# Sequence swaps in a nanobody against a metagenomic tail protein

The target is a tail protein from metagenomes, possibly just one domain of it: MANRMLRWYIEGQIGRPKTEVAGTHTLDVDYIPVRVAMTARIASKGDDSTIVDITADNVSIFSDRPALDSQNVKVWTTIPGNVIRKDSVMRLDIVQVANLTYCRDLTIELELSEA

The starting nanobody, numbered sequentially along the chain: QVQLQESGGGLVQAGGSLTLSCAVSGLTVSYYSMGWFRQAPGKEREFVAAIGSGIGDTYYTDSVKGRFTISRDNAKNTVFLQMNSLKPEDTAVYYCAALRPGMGLYYDDPSKYKYWGQGTQVTVSS

All structures and outcomes here were computed, with each swap's effect inferred from a predicted complex rather than measured.

## G102R

The binder's G102, in CDR3, hydrogen-bonded through its backbone to target D64. Introducing G102R decreased predicted affinity. The variant could not be placed reliably, so its contacts were unknown. Glycine fits tight spaces and unusual backbone angles, and arginine may have compromised either.

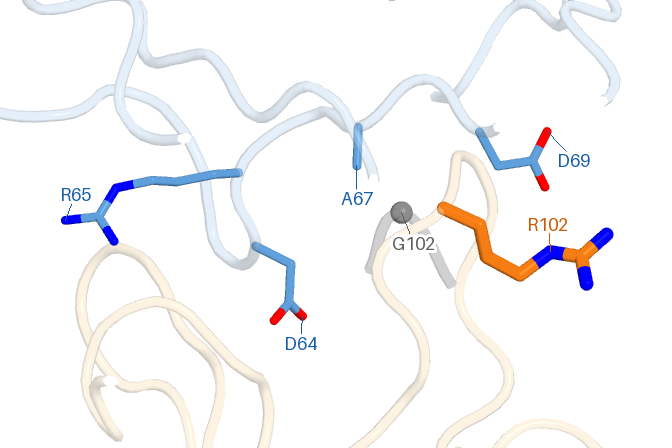
G102R near target D64, R65, A67 and D69, with the old residue gray, the new side chain orange and target residues blue. The close-ups each come from a single predicted structure, whose polar contacts are dashed; the text goes by what most predictions agree on, which may be fewer bonds.

## G102Y

The next design put tyrosine at the same glycine, whose backbone bonded to target D64. The predicted verdict on G102Y was strongly unfavorable. Again no dependable pose emerged, suggesting that the trouble went beyond arginine's charge.

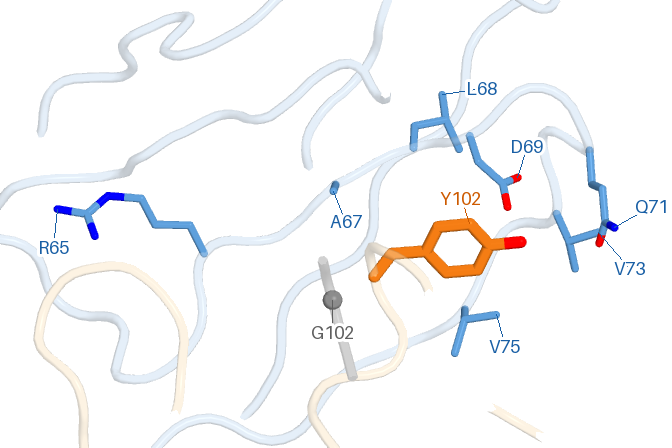
G102Y with target R65, A67, L68 and D69.

## S30D+Y32I+I55H+G102R

In the binder's CDR1, S30 made a backbone hydrogen bond to target R65, and Y32 grazed target Q96. CDR2's I55 rested against target S60 and F62, pairing backbones with F62, while G102 bonded to target D64.

Predicted affinity after these swaps turned out much lower, and the binding mode was unresolved. G102R had already hurt alone, but the further loss could not be assigned to any one of its companions.

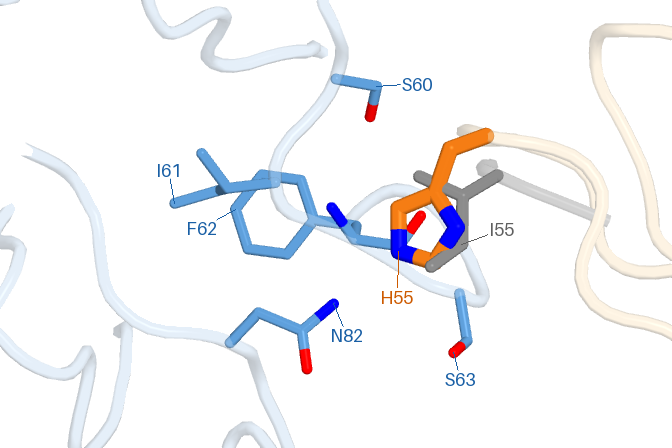
The I55H swap beside target S60, I61, F62 and S63.

## P101Y

The binder's P101, in CDR3, sat against target S49 and I51. Compared with the working design, still the starting sequence, P101Y was predicted to bind far more weakly. No trustworthy complex came out. Proline offers a compact nonpolar surface and restrains the loop, and a bulky tyrosine probably did neither job.

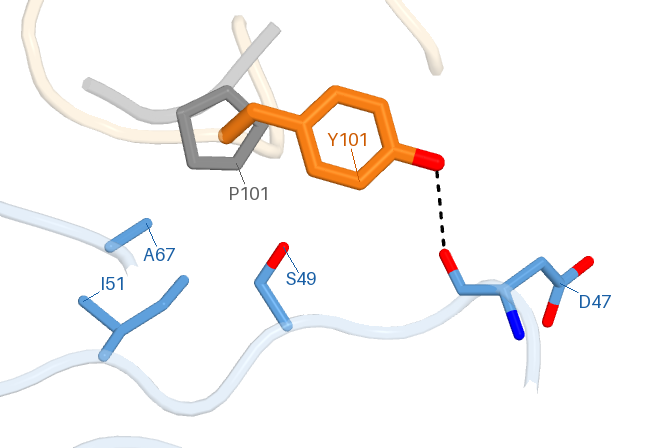
P101Y with target D47, S49, I51 and A67.

## I55R

This design changed only the binder's I55, which lay against target S60 and F62 and shared a backbone hydrogen bond with F62. The predicted effect was strongly favorable, and I55R entered the working design.

R55 kept those contacts and added hydrogen bonds to the backbone of target I61 and P80. Elsewhere, binder Y31 packed against target Q96, binder D57 packed against target S63, and binder Y59 hydrogen-bonded to S63. The new bonds may have helped, as may exchanging isoleucine's branch next to the backbone for a more adaptable side chain.

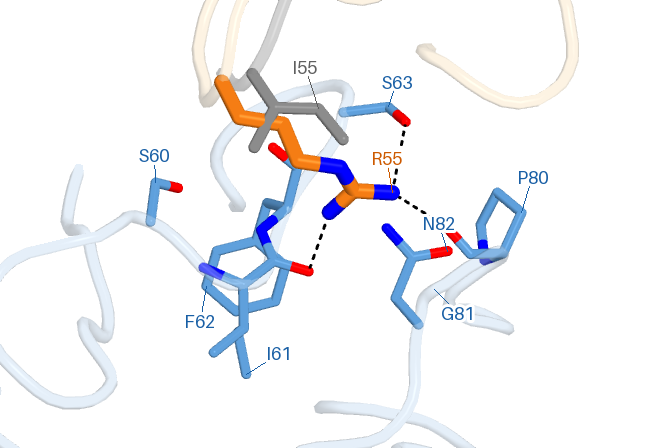
I55R among target S60, I61, F62 and P80.

## K112Y

The binder's K112, in CDR3, had no lasting contact with the target. Introducing K112Y left predicted affinity about unchanged, and it was not kept. Tyrosine found no steady partner either, consistent with a position outside the interface.

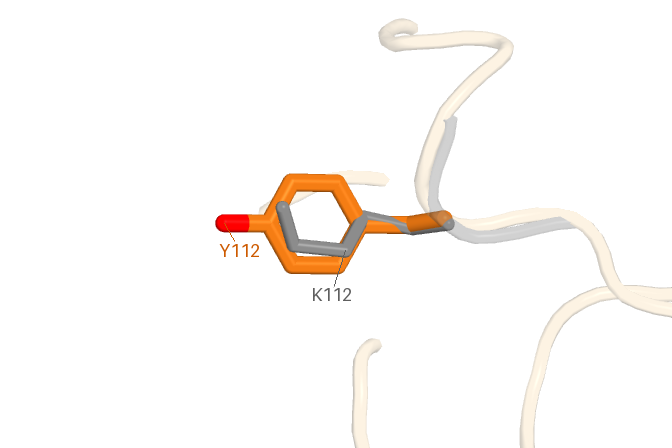
K112Y, with no target residue close enough to show.

## S53E

The binder's S53, in CDR2, paired its backbone with that of target S63 and hydrogen-bonded to target R65 through both backbone and side chain. For S53E, the computed verdict was strongly unfavorable. The pose was too uncertain to read. Glutamate may have been too long for this closely bonded spot, and would have brought negative charge near target D64.

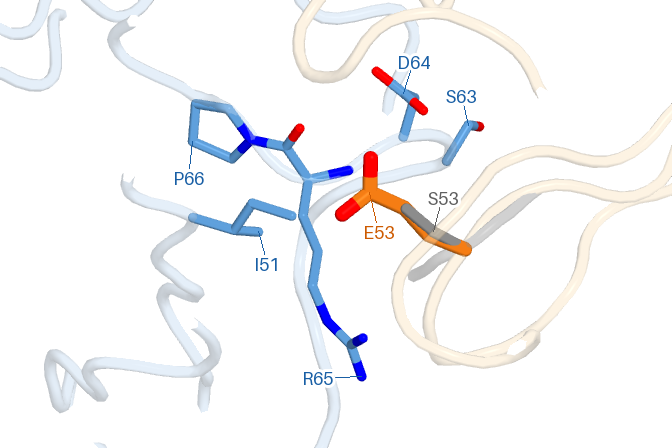
S53E laid onto the earlier design's pose, beside target S63, D64 and R65.

## Y106L

The binder's Y106, another CDR3 residue, did not consistently touch the target. Predicted affinity following Y106L came out higher, so it joined I55R in the working design.

L106 made no steady contact either, and binder D57 stopped packing against target S63. The contacts did not explain the gain, though an effect on loop shape was possible.

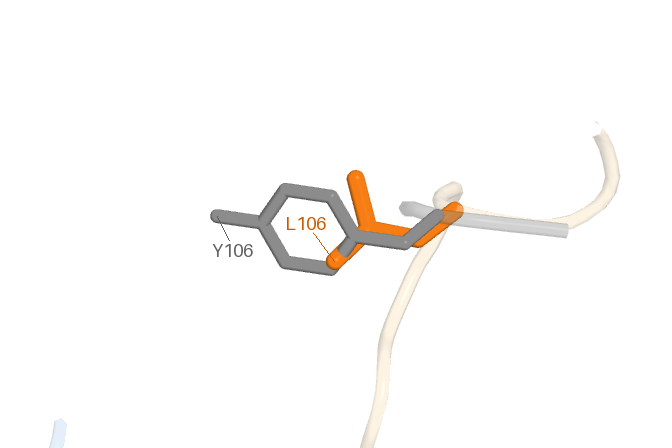
Y106L, with no target residue near enough to be drawn.

## Y31Q+S33Y+R55I+L99K

Binder Y31 lay against target V95 and Q96, binder S33 hydrogen-bonded to target D64, and CDR3's L99 brushed that same aspartate. In the working design, binder R55 bonded to the backbones of target I61 and F62, packed against F62 and N82, and hydrogen-bonded to N82.

Against that design, this set was predicted to be far weaker, with no reliable pose. R55I undid an earlier gain, but the loss of Y31's ring or crowding at binder positions 33 and 99 could also have contributed.

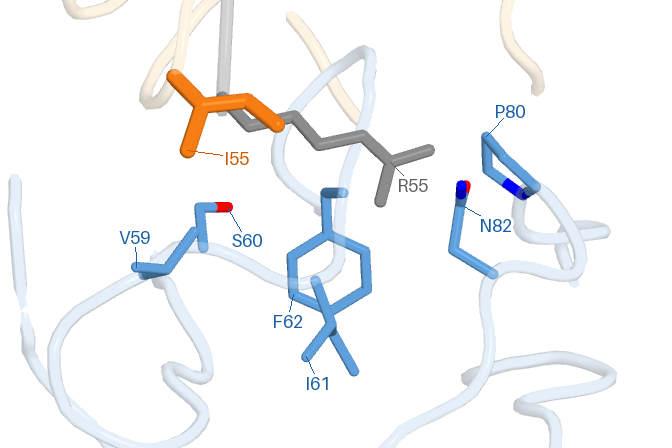
R55I laid onto the earlier design's pose, near target I61, F62, P80 and N82.

## R55L

Here leucine replaced binder R55, with its contacts to target I61, F62 and N82. The predicted effect on binding was roughly neutral, and arginine stayed.

L55 packed along target S60, I61 and F62 and preserved the backbone pairing with F62. Binder D57 took over from Y59 in hydrogen-bonding to target S63 and also packed against it, while binder L99 settled against target D64. Arginine's charge and side-chain bonds therefore looked dispensable. Unlike isoleucine, neither leucine nor arginine branches at the beta carbon, which may be why both suited this spot.

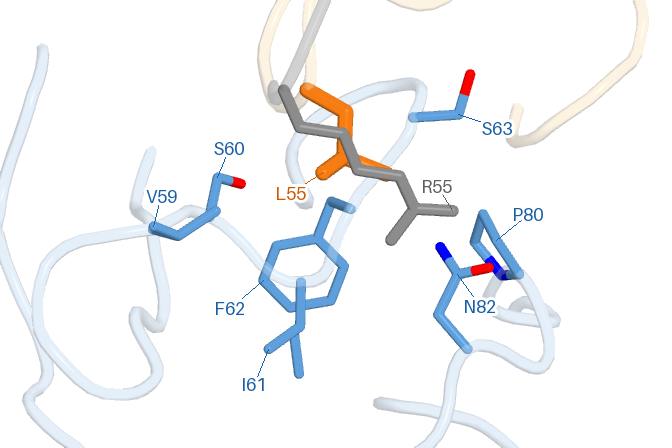
R55L alongside target S60, I61 and F62.

## S53D

This design put aspartate at binder S53, the serine bonded to target S63 and R65. The swap sharply decreased predicted affinity.

D53 retained the hydrogen bonds, packed against target D64 and R65, and even formed a salt bridge with R65. However, its negative charge sat close to D64's, and binder G102 lost its bond to D64. Repulsion and crowding probably outweighed the salt bridge, so more contacts did not mean a better design.

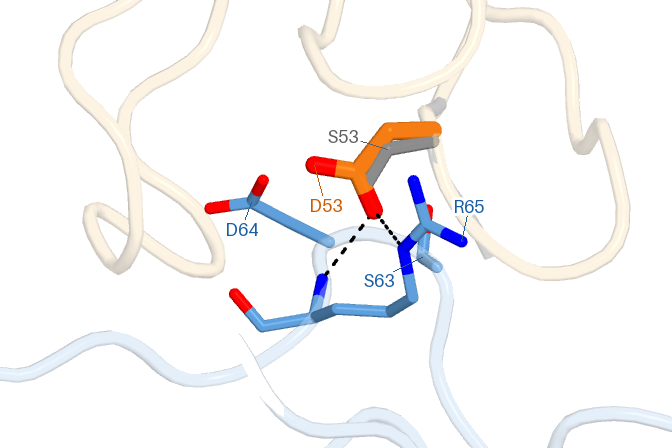
S53D with target S63, D64 and R65.

## Y31K+G54P+Y59F+G102E

Binder Y31 rested on target V95 and Q96. In CDR2, G54 paired backbones with target S63, and Y59 hydrogen-bonded to that serine. Binder G102 made backbone bonds to target D64 and R65.

The predicted verdict on the combination was strongly unfavorable, and its placement was uncertain. Proline lacks a backbone NH, phenylalanine lacks tyrosine's hydroxyl, lysine removed an aromatic ring, and position 102 had already resisted change. None could be singled out.

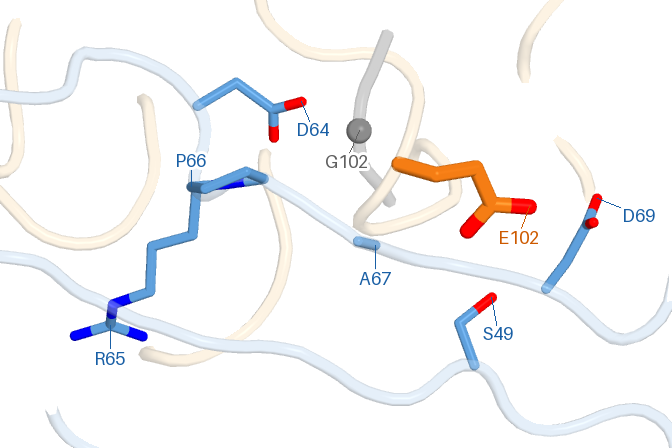
G102E laid onto the earlier design's pose, near target D64, R65, A67 and D69.

## Y115F

The binder's Y115, at the end of CDR3, made no persistent target contact. Predicted affinity following Y115F was essentially the same, and the swap was dropped. F115 also lacked a steady contact, so the hydroxyl seemed to matter little.

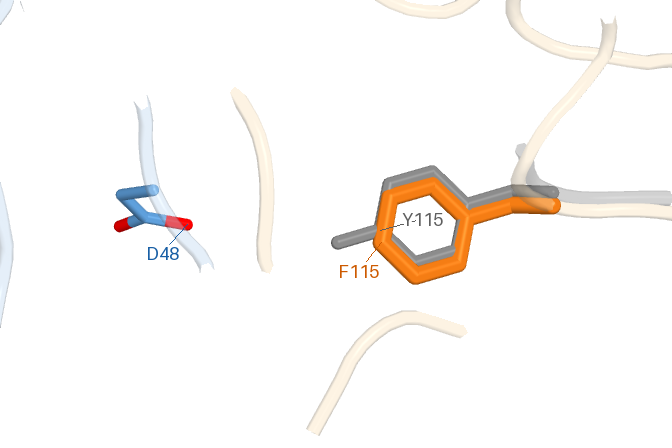
Y115F near target D48.

## S53Y

A large neutral residue now replaced binder S53, which bonded to target S63 and R65. Relative to the working design, S53Y was computed to be much weaker and gave no credible pose. Since glutamate, aspartate and uncharged tyrosine all fared badly, limited room was a likelier common cause than charge alone.

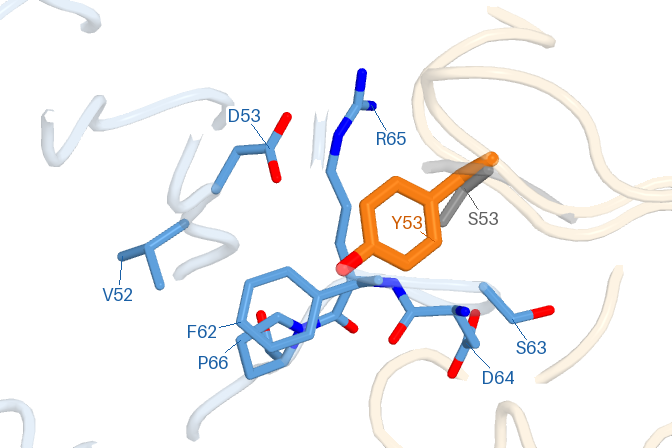
S53Y laid onto the earlier design's pose, among target F62, S63, D64 and R65.

## G102A

This swap added just a methyl group to binder G102, whose backbone bonded to target D64 and R65. Its predicted effect was strongly unfavorable.

A102 only skimmed target R65, P66 and A67, and binder residues 102, 103 and 104 all lost their backbone bonds to target D64. New contacts from binder R55, D57 and M103 to target P80, S63 and V36, respectively, did not compensate. With even alanine disruptive, the loop probably needed glycine's backbone freedom or its lack of a side chain.

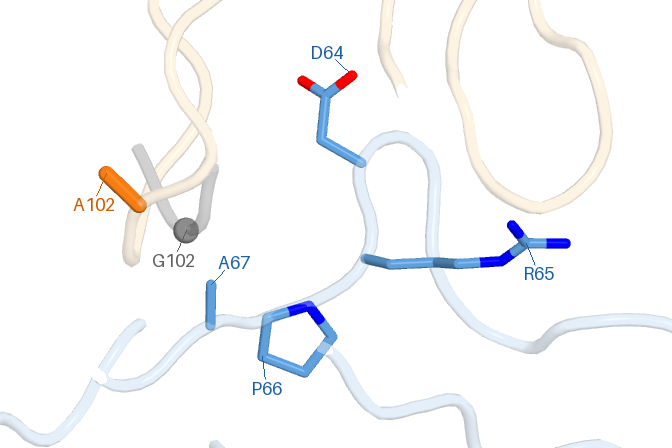
G102A beside target D64, R65, P66 and A67.

## M103A+L105G+D108R+K112A

All of these swaps fell in the binder's CDR3. M103 made a backbone hydrogen bond to target D64, L105 leaned on target P80, and D108 and K112 had no steady target contacts. Introducing them together increased predicted affinity, and the set was carried forward.

A103 only grazed target D64 and binder G102 lost its bond to it, but G105 now bonded to D64 through its backbone. Binder S53 gained packing against target R65, while R108 and A112 remained without steady partners. Smaller residues may have let the loop resettle around D64, though no swap was isolated.

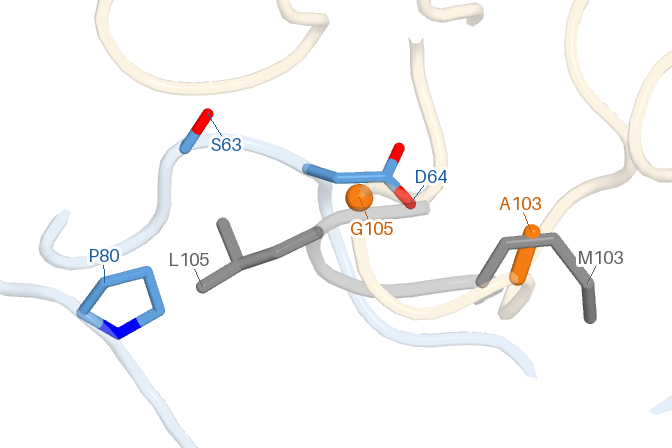
L105G and M103A with target S63, D64 and P80.

## What the predictions favor against this target

The best design overall carried I55R+M103A+L105G+Y106L+D108R+K112A. It had a confidently modelled interface and was predicted to bind far better than the start.

Its sequence: QVQLQESGGGLVQAGGSLTLSCAVSGLTVSYYSMGWFRQAPGKEREFVAAIGSGRGDTYYTDSVKGRFTISRDNAKNTVFLQMNSLKPEDTAVYYCAALRPGAGGLYRDPSAYKYWGQGTQVTVSS

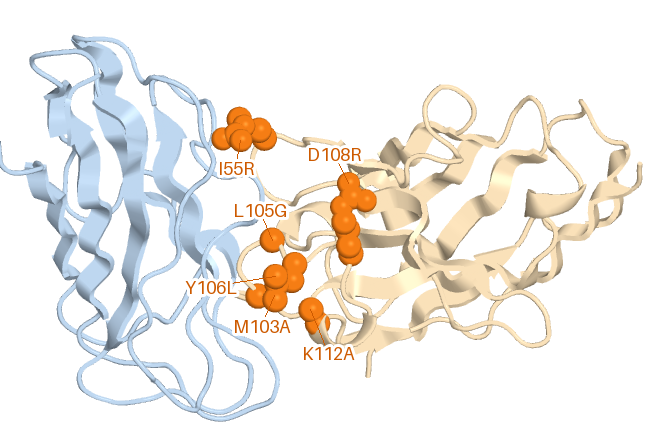
The final complex, with the target pale blue, the binder pale orange and side chains that differ from the start as orange spheres.

The modelled interface centered on the target's S60 to R65 loop. Binder S53, G54 and R55 paired backbones with it, while binder S33, S53, G104 and G105 hydrogen-bonded to target D64. Binder Y59 and Y107 bonded to target S63, and binder S30 to target R65. Around this core, binder Y31 and Y32 met the target's V95 and Q96 patch, P101 covered target S49 and I51, and K114 reached target D47. Most of these side chains were never tested alone.

For the binder, the predictions favored a small serine at 53, proline at 101, glycine at 102, and arginine or leucine over isoleucine at 55. They also favored leucine over tyrosine at 106 and, as part of a group, small residues at 103 and 105. The conservative swap at 115 and tyrosine at 112 made little difference. They argued against any tested side chain at 102, tyrosine at 101, and bulk or negative charge at 53 beside target D64, even with a salt bridge to target R65 on offer.